Researcher: A tyrosine near the start of the chain offers both its ring and its backbone at this site on SecB, a preprotein translocase subunit from an unclassified Absiella. The binder is a 65-residue minibinder.

The target sequence is MENQPYLFLGFHLEKINFQKNQIEDLQEIRISISSYGYDEEECVFSLSIVIELDYENSKNNEFHYIAGYKIQDEETMEDIKRDKNINDYISVFVSFVIPFIRSNITSITIDSGTAVVLPIINCRTITLDKTIVLSVDK

The starting design is SLEAILDSLGLSPENREMFQNRARVYEDFRKEGKLPRNDKLLMGGFEDPEMREKMRRLFEWLKAQ

Folding the sequences together gives this model.
Amino acid sequence: MENQPYLFLGFHLEKINFQKNQIEDLQEIRISISSYGYDEEECVFSLSIVIELDYENSKNNEFHYIAGYKIQDEETMEDIKRDKNINDYISVFVSFVIPFIRSNITSITIDSGTAVVLPIINCRTITLDKTIVLSVDK
Amino acid sequence: SLEAILDSLGLSPENREMFQNRARVYEDFRKEGKLPRNDKLLMGGFEDPEMREKMRRLFEWLKAQ
């Protein structure tokens, strides 16, 4: 192992609430980090990422993803345990998964009749306790 | 240009965007004075040696800018 400070373990769709009975205009996309966790025994850092799609007459459409990272760097382990520099780590870790989340959402929404493609996102803006709001172009 | 180096690495669309995301975060960390430590973090995460080498080439280019 070439002293990688962490390894990406993967991501998955944990929960979906998506209901669309007719073609409606998508108005807004919201992106947030709902939580993070650290399993000290396995040295696994987890991010919970939520994507919300708001349509004209359909709210509460949510896609919940979890991404996992094996932490191998002692300094990073110490920071996580002390809840220090977490938003910097979130920026690094989120940059890994956003493209795959975009692809997954498009695959799911196209099967429901109207594809949604997440806009390009500056991963440095995705932080704890802040919701990124993206208005959909007319 | 960043687009040219990204195109030269032979990446899938998702991996190309992931590399682009890391390049943007690198630039933001540089402006914030956080690079010496976060450099290794931004290059990390890969089990695949080919992906590690491609990321190394990207960051070699970024550091030269």
């Amino acid at each position: 192992m070439e002293n990688q400070p962490y390894l990406f373990l993967g991501f998955h769709l944990e929960k979906i609430n998506f209901q669309k009975n007719q073609i409606e205009d998508l108005q807004e996309i919201r992106i947030s980090i709902s939580s993070y966790g650290y399993d000290e025994e396995e040295c696994v850092f987890s991010l919970s990422i939520v994507i919300e799609l708001d349509y004209e007459n359909s709210k509460n459409n949510e896609f919940h993803y979890i991404a996992g990272y094996k932490i191998q760097d002692e300094e990073t382990m110490e920071d996580i345990k002390r809840d220090k520099n977490i938003n910097d780590y979130i920026s690094v870790f989120v940059s890994f998964v956003i493209p795959f989340i975009r692809s997954n959402i498009t695959s799911i929404t196209i099967d429901s009749g109207t594809a949604v493609v997440l806009p390009i996102i500056n991963c440095r803006t995705i932080t704890l306790d802040k919701t990124i709001v993206l208005s959909v172009d007319k | 240009s960043l687009e040219a180096i990204l195109d030269s690495l032979g990446l899938s669309p998702e991996n190309r965007e992931m590399f682009q995301n890391r390049a943007r975060v690198y630039e933001d960390f540089r402006k914030e004075g956080k690079l010496p430590r976060n450099d290794k973090l931004l290059m990390g995460g890969f089990e695949d040696p080919e992906m590690r080498e491609k990321m190394r080439r990207l960051f070699e280019w970024l550091k030269a800018q």

Modeller: Every structure and outcome here is computed, not measured. Edited positions are the binder's, and the residues they touch are the target's.

Researcher: In the first round, Val25 in helix 2 grazes Ser91, Cys123 and Arg124, and Met43 in helix 3 grazes Gln4. Give me a call on V25L with M43H: keep, cut, or indifferent?

Modeller: Keep; predicted binding improves, making this the running best. Leu25 settles against Ser91, Val92 and Arg124, while His43 remains peripheral. The longer leucine probably fills a gap, though neither edit is tested alone.

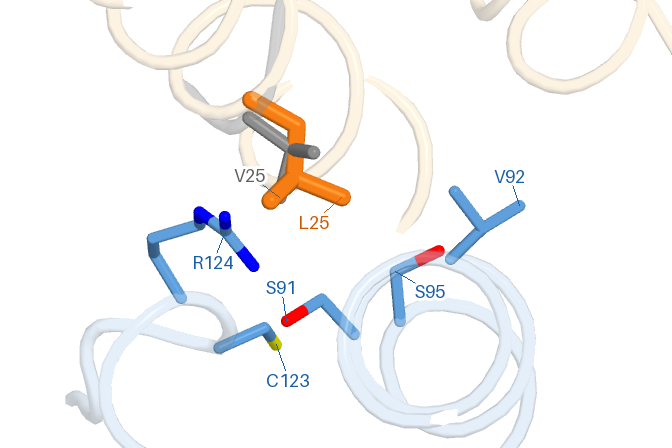
V25L beside Ser91, Val92 and Arg124, with the old side chain gray, the new one orange and target residues blue. Only one of the repeated predictions is pictured each time, with dashes for its possible hydrogen bonds; the text follows the consensus of the predictions, so the two can differ.

Researcher: Glu14 in helix 2 rests on Pro99 and Phe100 and hydrogen-bonds to Ser103. Arg37 in helix 3 pairs with Asp79 and Asp88 and bonds to Asn85. Would E14V with R37A bind better or worse than the running best?

Modeller: Worse; predicted binding drops. Val14 keeps the ring contacts but cannot bond to Ser103, and Ala37 makes no lasting contact. Either polar loss could be responsible.

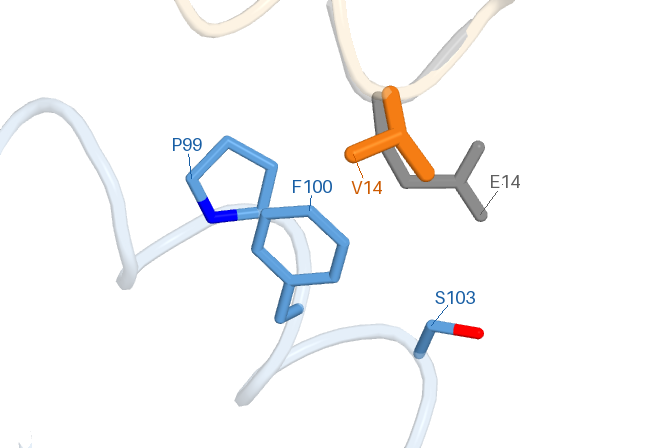
E14V beside Pro99, Phe100 and Ser103.

Researcher: Arg37 still holds those aspartates, and Leu42 in helix 3 just brushes Val92. If we introduced R37Q and L42Y, should we expect improvement?

Modeller: No, expect a large decline. The binder has no reliable placement, so contacts cannot explain it. Lost charge or tyrosine's bulk might contribute.

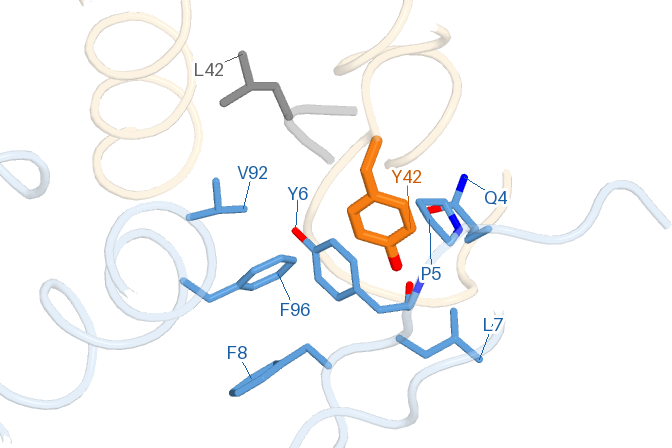
L42Y overlaid on the earlier pose, near Tyr6, Val92 and Phe96.

Researcher: Glu17 in helix 2 touches Pro99 and forms a salt bridge with Arg102. Phe46, in a loop, lies against Phe96 and bonds to Gln4 through its backbone. Keep or cut E17R with F46E?

Modeller: Cut; predicted binding worsens greatly, and the pose is uncertain. Arginine facing Arg102 and glutamate facing an aromatic ring are both plausible liabilities.

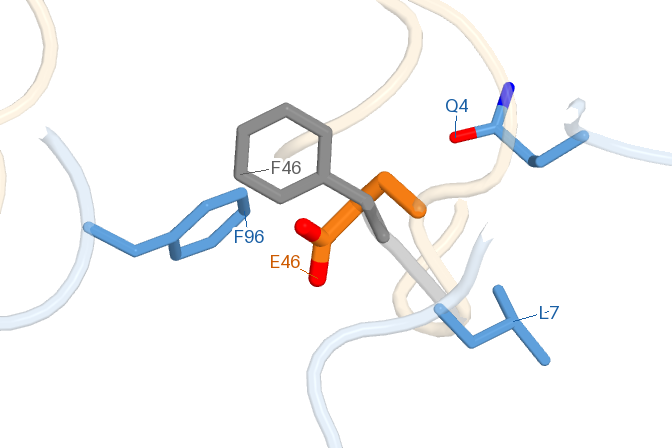
F46E overlaid on the earlier pose, near Gln4, Leu7 and Phe96.

Researcher: Glu14 has its Ser103 bond, and Lys34 in helix 3 pairs with Asp88, close to Arg124. I'm deciding whether to order E14V with K34Y. Better or worse?

Modeller: Worse, by prediction. Val14 again loses the bond, and Tyr34 only skims Asp88 and Arg124. The binder's Arg37 also releases Asp79, so weaker charge pairing may add to the cost.

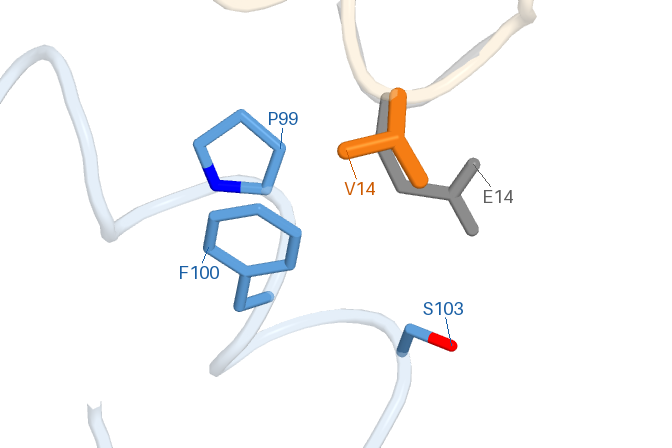
E14V next to Pro99, Phe100 and Ser103.

Researcher: Glu32 in helix 2 bridges to Arg124 despite nearby Asp88, and Leu42 brushes Val92. Should we expect E32S with L42I to help?

Modeller: No, expect a steep decline, with no trustworthy pose to interpret. Serine gives up the charge, and isoleucine's branching may suit the helix less well, but both explanations are guesses.

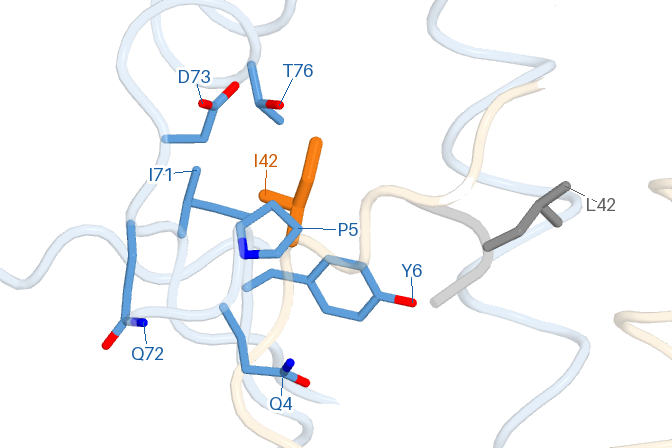
L42I overlaid on the earlier pose, near Pro5, Tyr6 and Thr76.

Researcher: Met18 in helix 2 touches Phe96. Gly45, in the loop, makes backbone hydrogen bonds with Gln4, Tyr6 and Phe8. What's your call on M18Y with G45S?

Modeller: Cut; predicted binding falls sharply. Tyr18 still meets Phe96, and Ser45 presses against Tyr6, Leu7, Phe8 and Phe96, but glycine's backbone pairing is gone. The binder's Glu14 also loses its contacts, suggesting that added bulk shifts the fit.

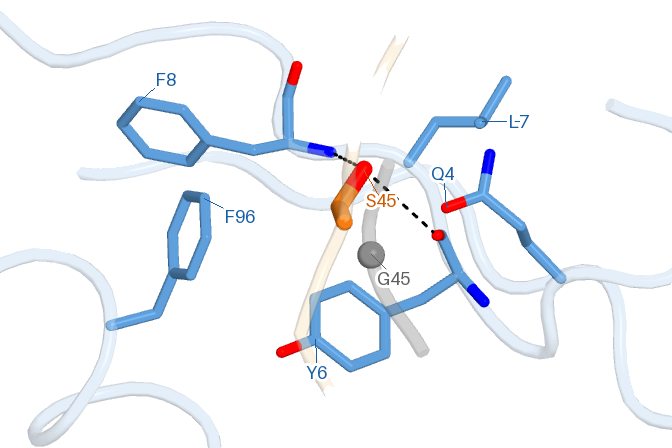
G45S beside Tyr6, Leu7, Phe8 and Phe96.

Researcher: Met18 touches Phe96, and His43 grazes Gln4. Would M18V with H43M bind better or worse?

Modeller: Better; predicted binding improves, and both edits enter the running best. Val18 meets Pro99 as well as Phe96, while the restored Met43 stays marginal. Compact valine may suit this hydrophobic patch, apparently offsetting lost polar contacts to Asp73 and Asp88.

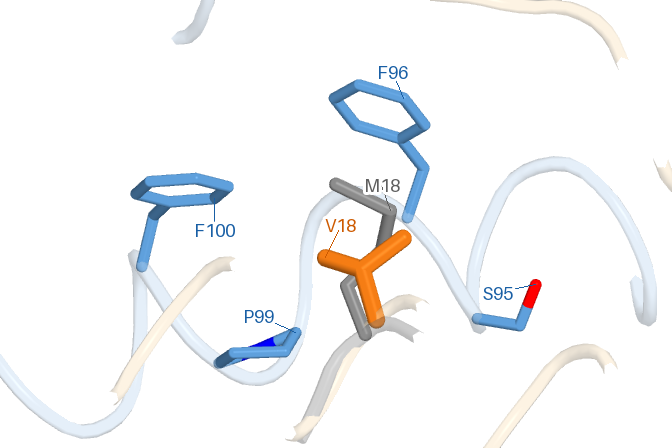
M18V beside Phe96 and Pro99.

Researcher: Glu14 bonds to Ser103, and Arg24 in helix 2 leans on Asn122. If we introduced E14R and R24L, would the binder improve?

Modeller: No, expect a decline. Arg14 keeps Pro99 and Phe100 but loses Ser103, and Leu24 finds no stable partner. As with valine, covering the rings seems insufficient, though position 14 never changes alone.

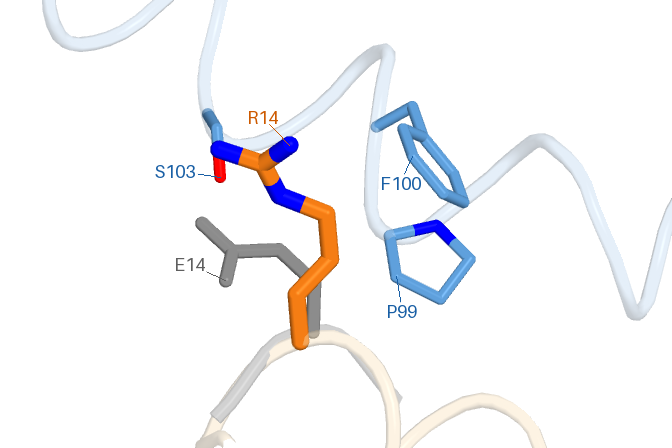
E14R beside Pro99, Phe100 and Ser103.

Researcher: Phe29 in helix 2 covers Asp88, Val92 and Arg124, and Gly45 pairs with the strand at Tyr6 and Phe8. Keep or cut F29Y with G45I?

Modeller: Cut; predicted binding is much worse. Tyr29 adds a bond to Asp88's backbone. Ile45 contacts Tyr6, Phe8 and Phe96 but retains backbone pairing only with Tyr6, which the binder's Gly44 releases. A side chain here probably crowds the strand.

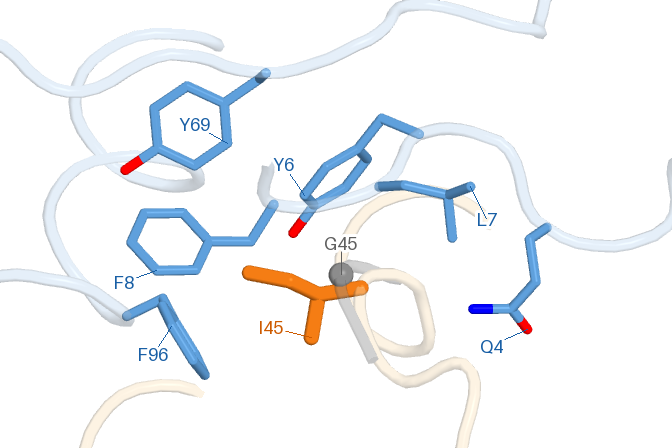
G45I beside Tyr6, Phe8 and Phe96.

Researcher: Glu17 pairs with Arg102. Leu41 in helix 3 sits against Pro5, Tyr6 and Tyr89, its backbone bonded to Tyr6. Is E17R with L41M better or worse?

Modeller: Neither; predicted binding is about the same, so the running best stands. Arg17 faces the like-charged Arg102, while Met41 extends to Thr76 and Phe93. A loss and a gain may cancel. Tolerance of E17R here also casts suspicion on F46E in the fourth round.

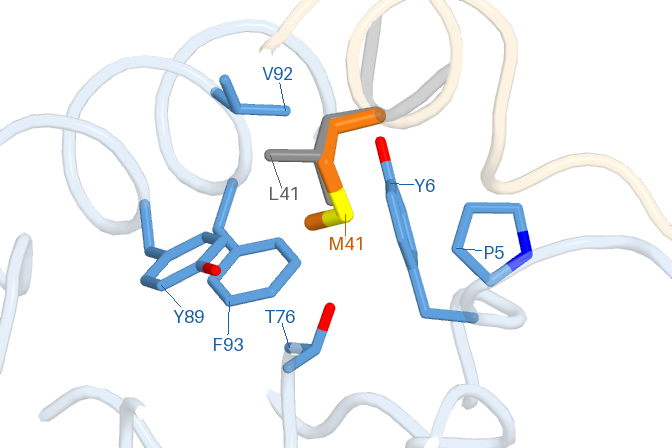
L41M among Pro5, Tyr6, Thr76, Tyr89 and Phe93.

Researcher: Asn21 in helix 2 touches Ser95 and Cys123 and bonds to Ser95's backbone. Leu41 has the same neighbours as before. Should N21S with L41Y bring improvement?

Modeller: No, expect a decline. Ser21 loses the bond and Cys123, probably for lack of reach. Tyr41 bonds to Thr76 but no longer nestles against Tyr6's ring or finds Phe93 as methionine does, perhaps being too rigid.

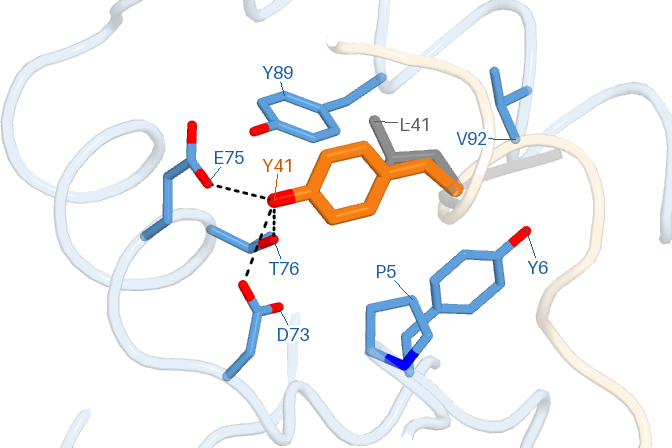
L41Y near Pro5, Tyr6, Thr76 and Tyr89.

Researcher: Val18 touches Phe96 and Pro99. Arg22 in helix 2 hydrogen-bonds to Tyr6, Ser95 and Val92's backbone. Your call on V18M with R22L?

Modeller: Cut; predicted binding worsens. Met18 trades Pro99 for Phe100. Leu22 lies against Ser95 and Phe96 without side-chain hydrogen bonds, and the binder's Gly44 loses Tyr6. Arginine likely ties the target's strand and helix together, although undoing Val18 may also cost something.

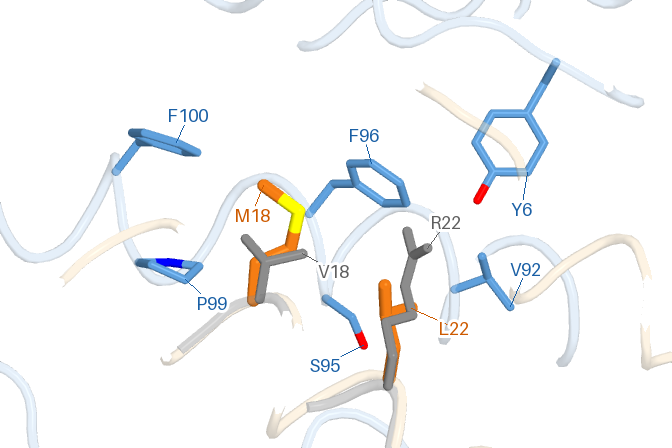
V18M and R22L near Tyr6, Ser95, Phe96 and Pro99.

Researcher: Leu25 rests on Ser91 and Arg124, and Glu32 bridges to Arg124. Would L25W with E32I bind better or worse?

Modeller: Far worse, the prediction says. Trp25 adds Val92 and Ser95, but Ile32 disengages, and the binder's Asp28 pairs with Arg124 instead. Its Asn21 and Phe29 lose some packing, suggesting that tryptophan is oversized. Losing Glu32 may matter too.

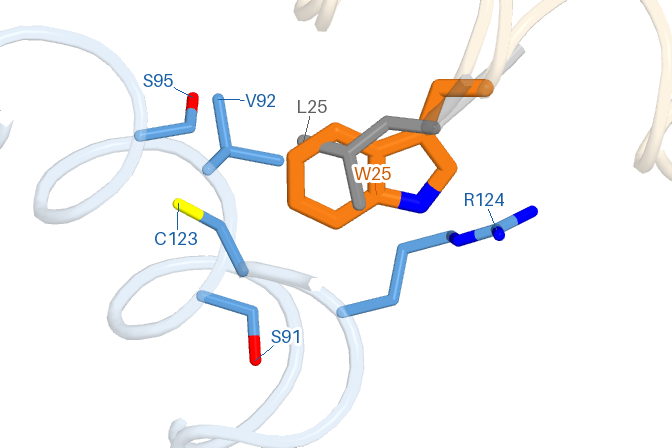
L25W among Ser91, Val92, Ser95 and Arg124.

Researcher: Asn38 in helix 3 hardly reaches Asp88, and Leu41 contacts Pro5, Tyr6 and Tyr89. With N38M and L41M, should we expect improvement?

Modeller: Yes, improvement is expected, and this becomes the running best. Met38 lies against Asp88 and Tyr89, while Met41 adds Thr76, Val92 and Phe93. The binder's Arg37 regains Asp88, and its Lys40 pairs with Asp73 and Glu75. Flexible nonpolar chains plausibly fill the space around Tyr89, though their shares are unresolved.

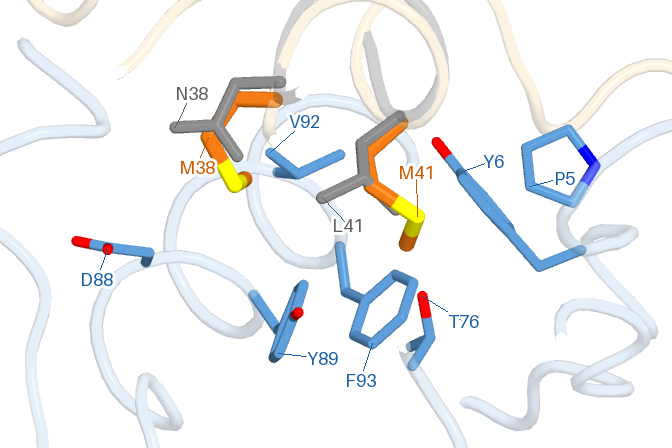
L41M and N38M near Tyr6, Asp88, Tyr89 and Phe93.

Researcher: Glu17 pairs with Arg102, and Gly45's backbone bonds to Tyr6 and Phe8. Keep or cut E17N with G45I?

Modeller: Cut; predicted binding worsens. Asn17 replaces the salt bridge with a hydrogen bond. Ile45 touches Tyr6, Phe8, Tyr69 and Phe96 but loses the backbone pairing, again suggesting that extra packing cannot substitute for it.

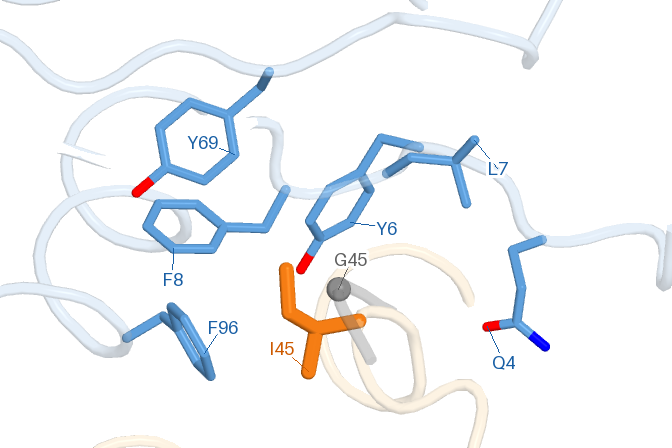
G45I beside Tyr6, Phe8, Tyr69 and Phe96.

Researcher: Which design is best overall, and what does this target want?

Modeller: The best carries M18V, V25L, N38M and L41M, with position 43 back to methionine. It is predicted to bind far better than the start, with a confidently modelled interface.

Its sequence is SLEAILDSLGLSPENREVFQNRARLYEDFRKEGKLPRMDKMLMGGFEDPEMREKMRRLFEWLKAQ

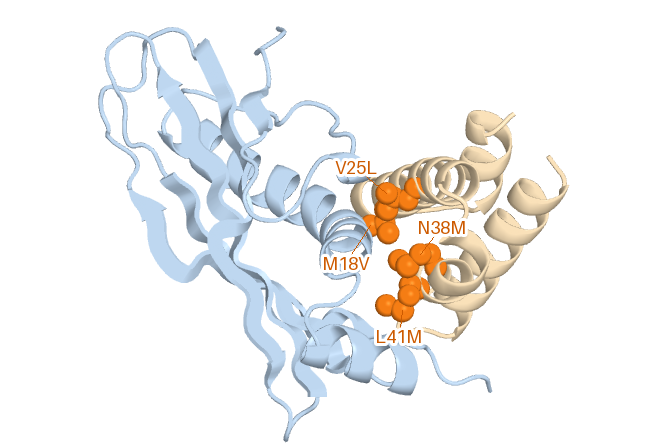
The final complex, with the target pale blue, the binder pale orange and side chains that differ from the start as orange spheres.

Modeller: Because the edits come in pairs, individual preferences are inferences. The predictions favor well-fitted nonpolar side chains on the binder: Val18 against Phe96 and Pro99, Leu25 against Ser91 and Arg124, Met38 and Met41 around Tyr89, and Phe46 against Phe96. Gly45 seems to need no side chain, so that its backbone can pair with the target's Tyr6 and Phe8.

They also favor keeping the binder's polar partners: Glu14 for Ser103, Asn21 and Arg22 for Ser95, Glu32 for Arg124, and Lys34 and Arg37 for Asp88. Glu17 suits Arg102 but appears more negotiable. The things to avoid are new aromatic bulk at 18, 25 or 41, replacing Leu42 or Gly45, and trading established hydrogen bonds or salt bridges for nonpolar contact.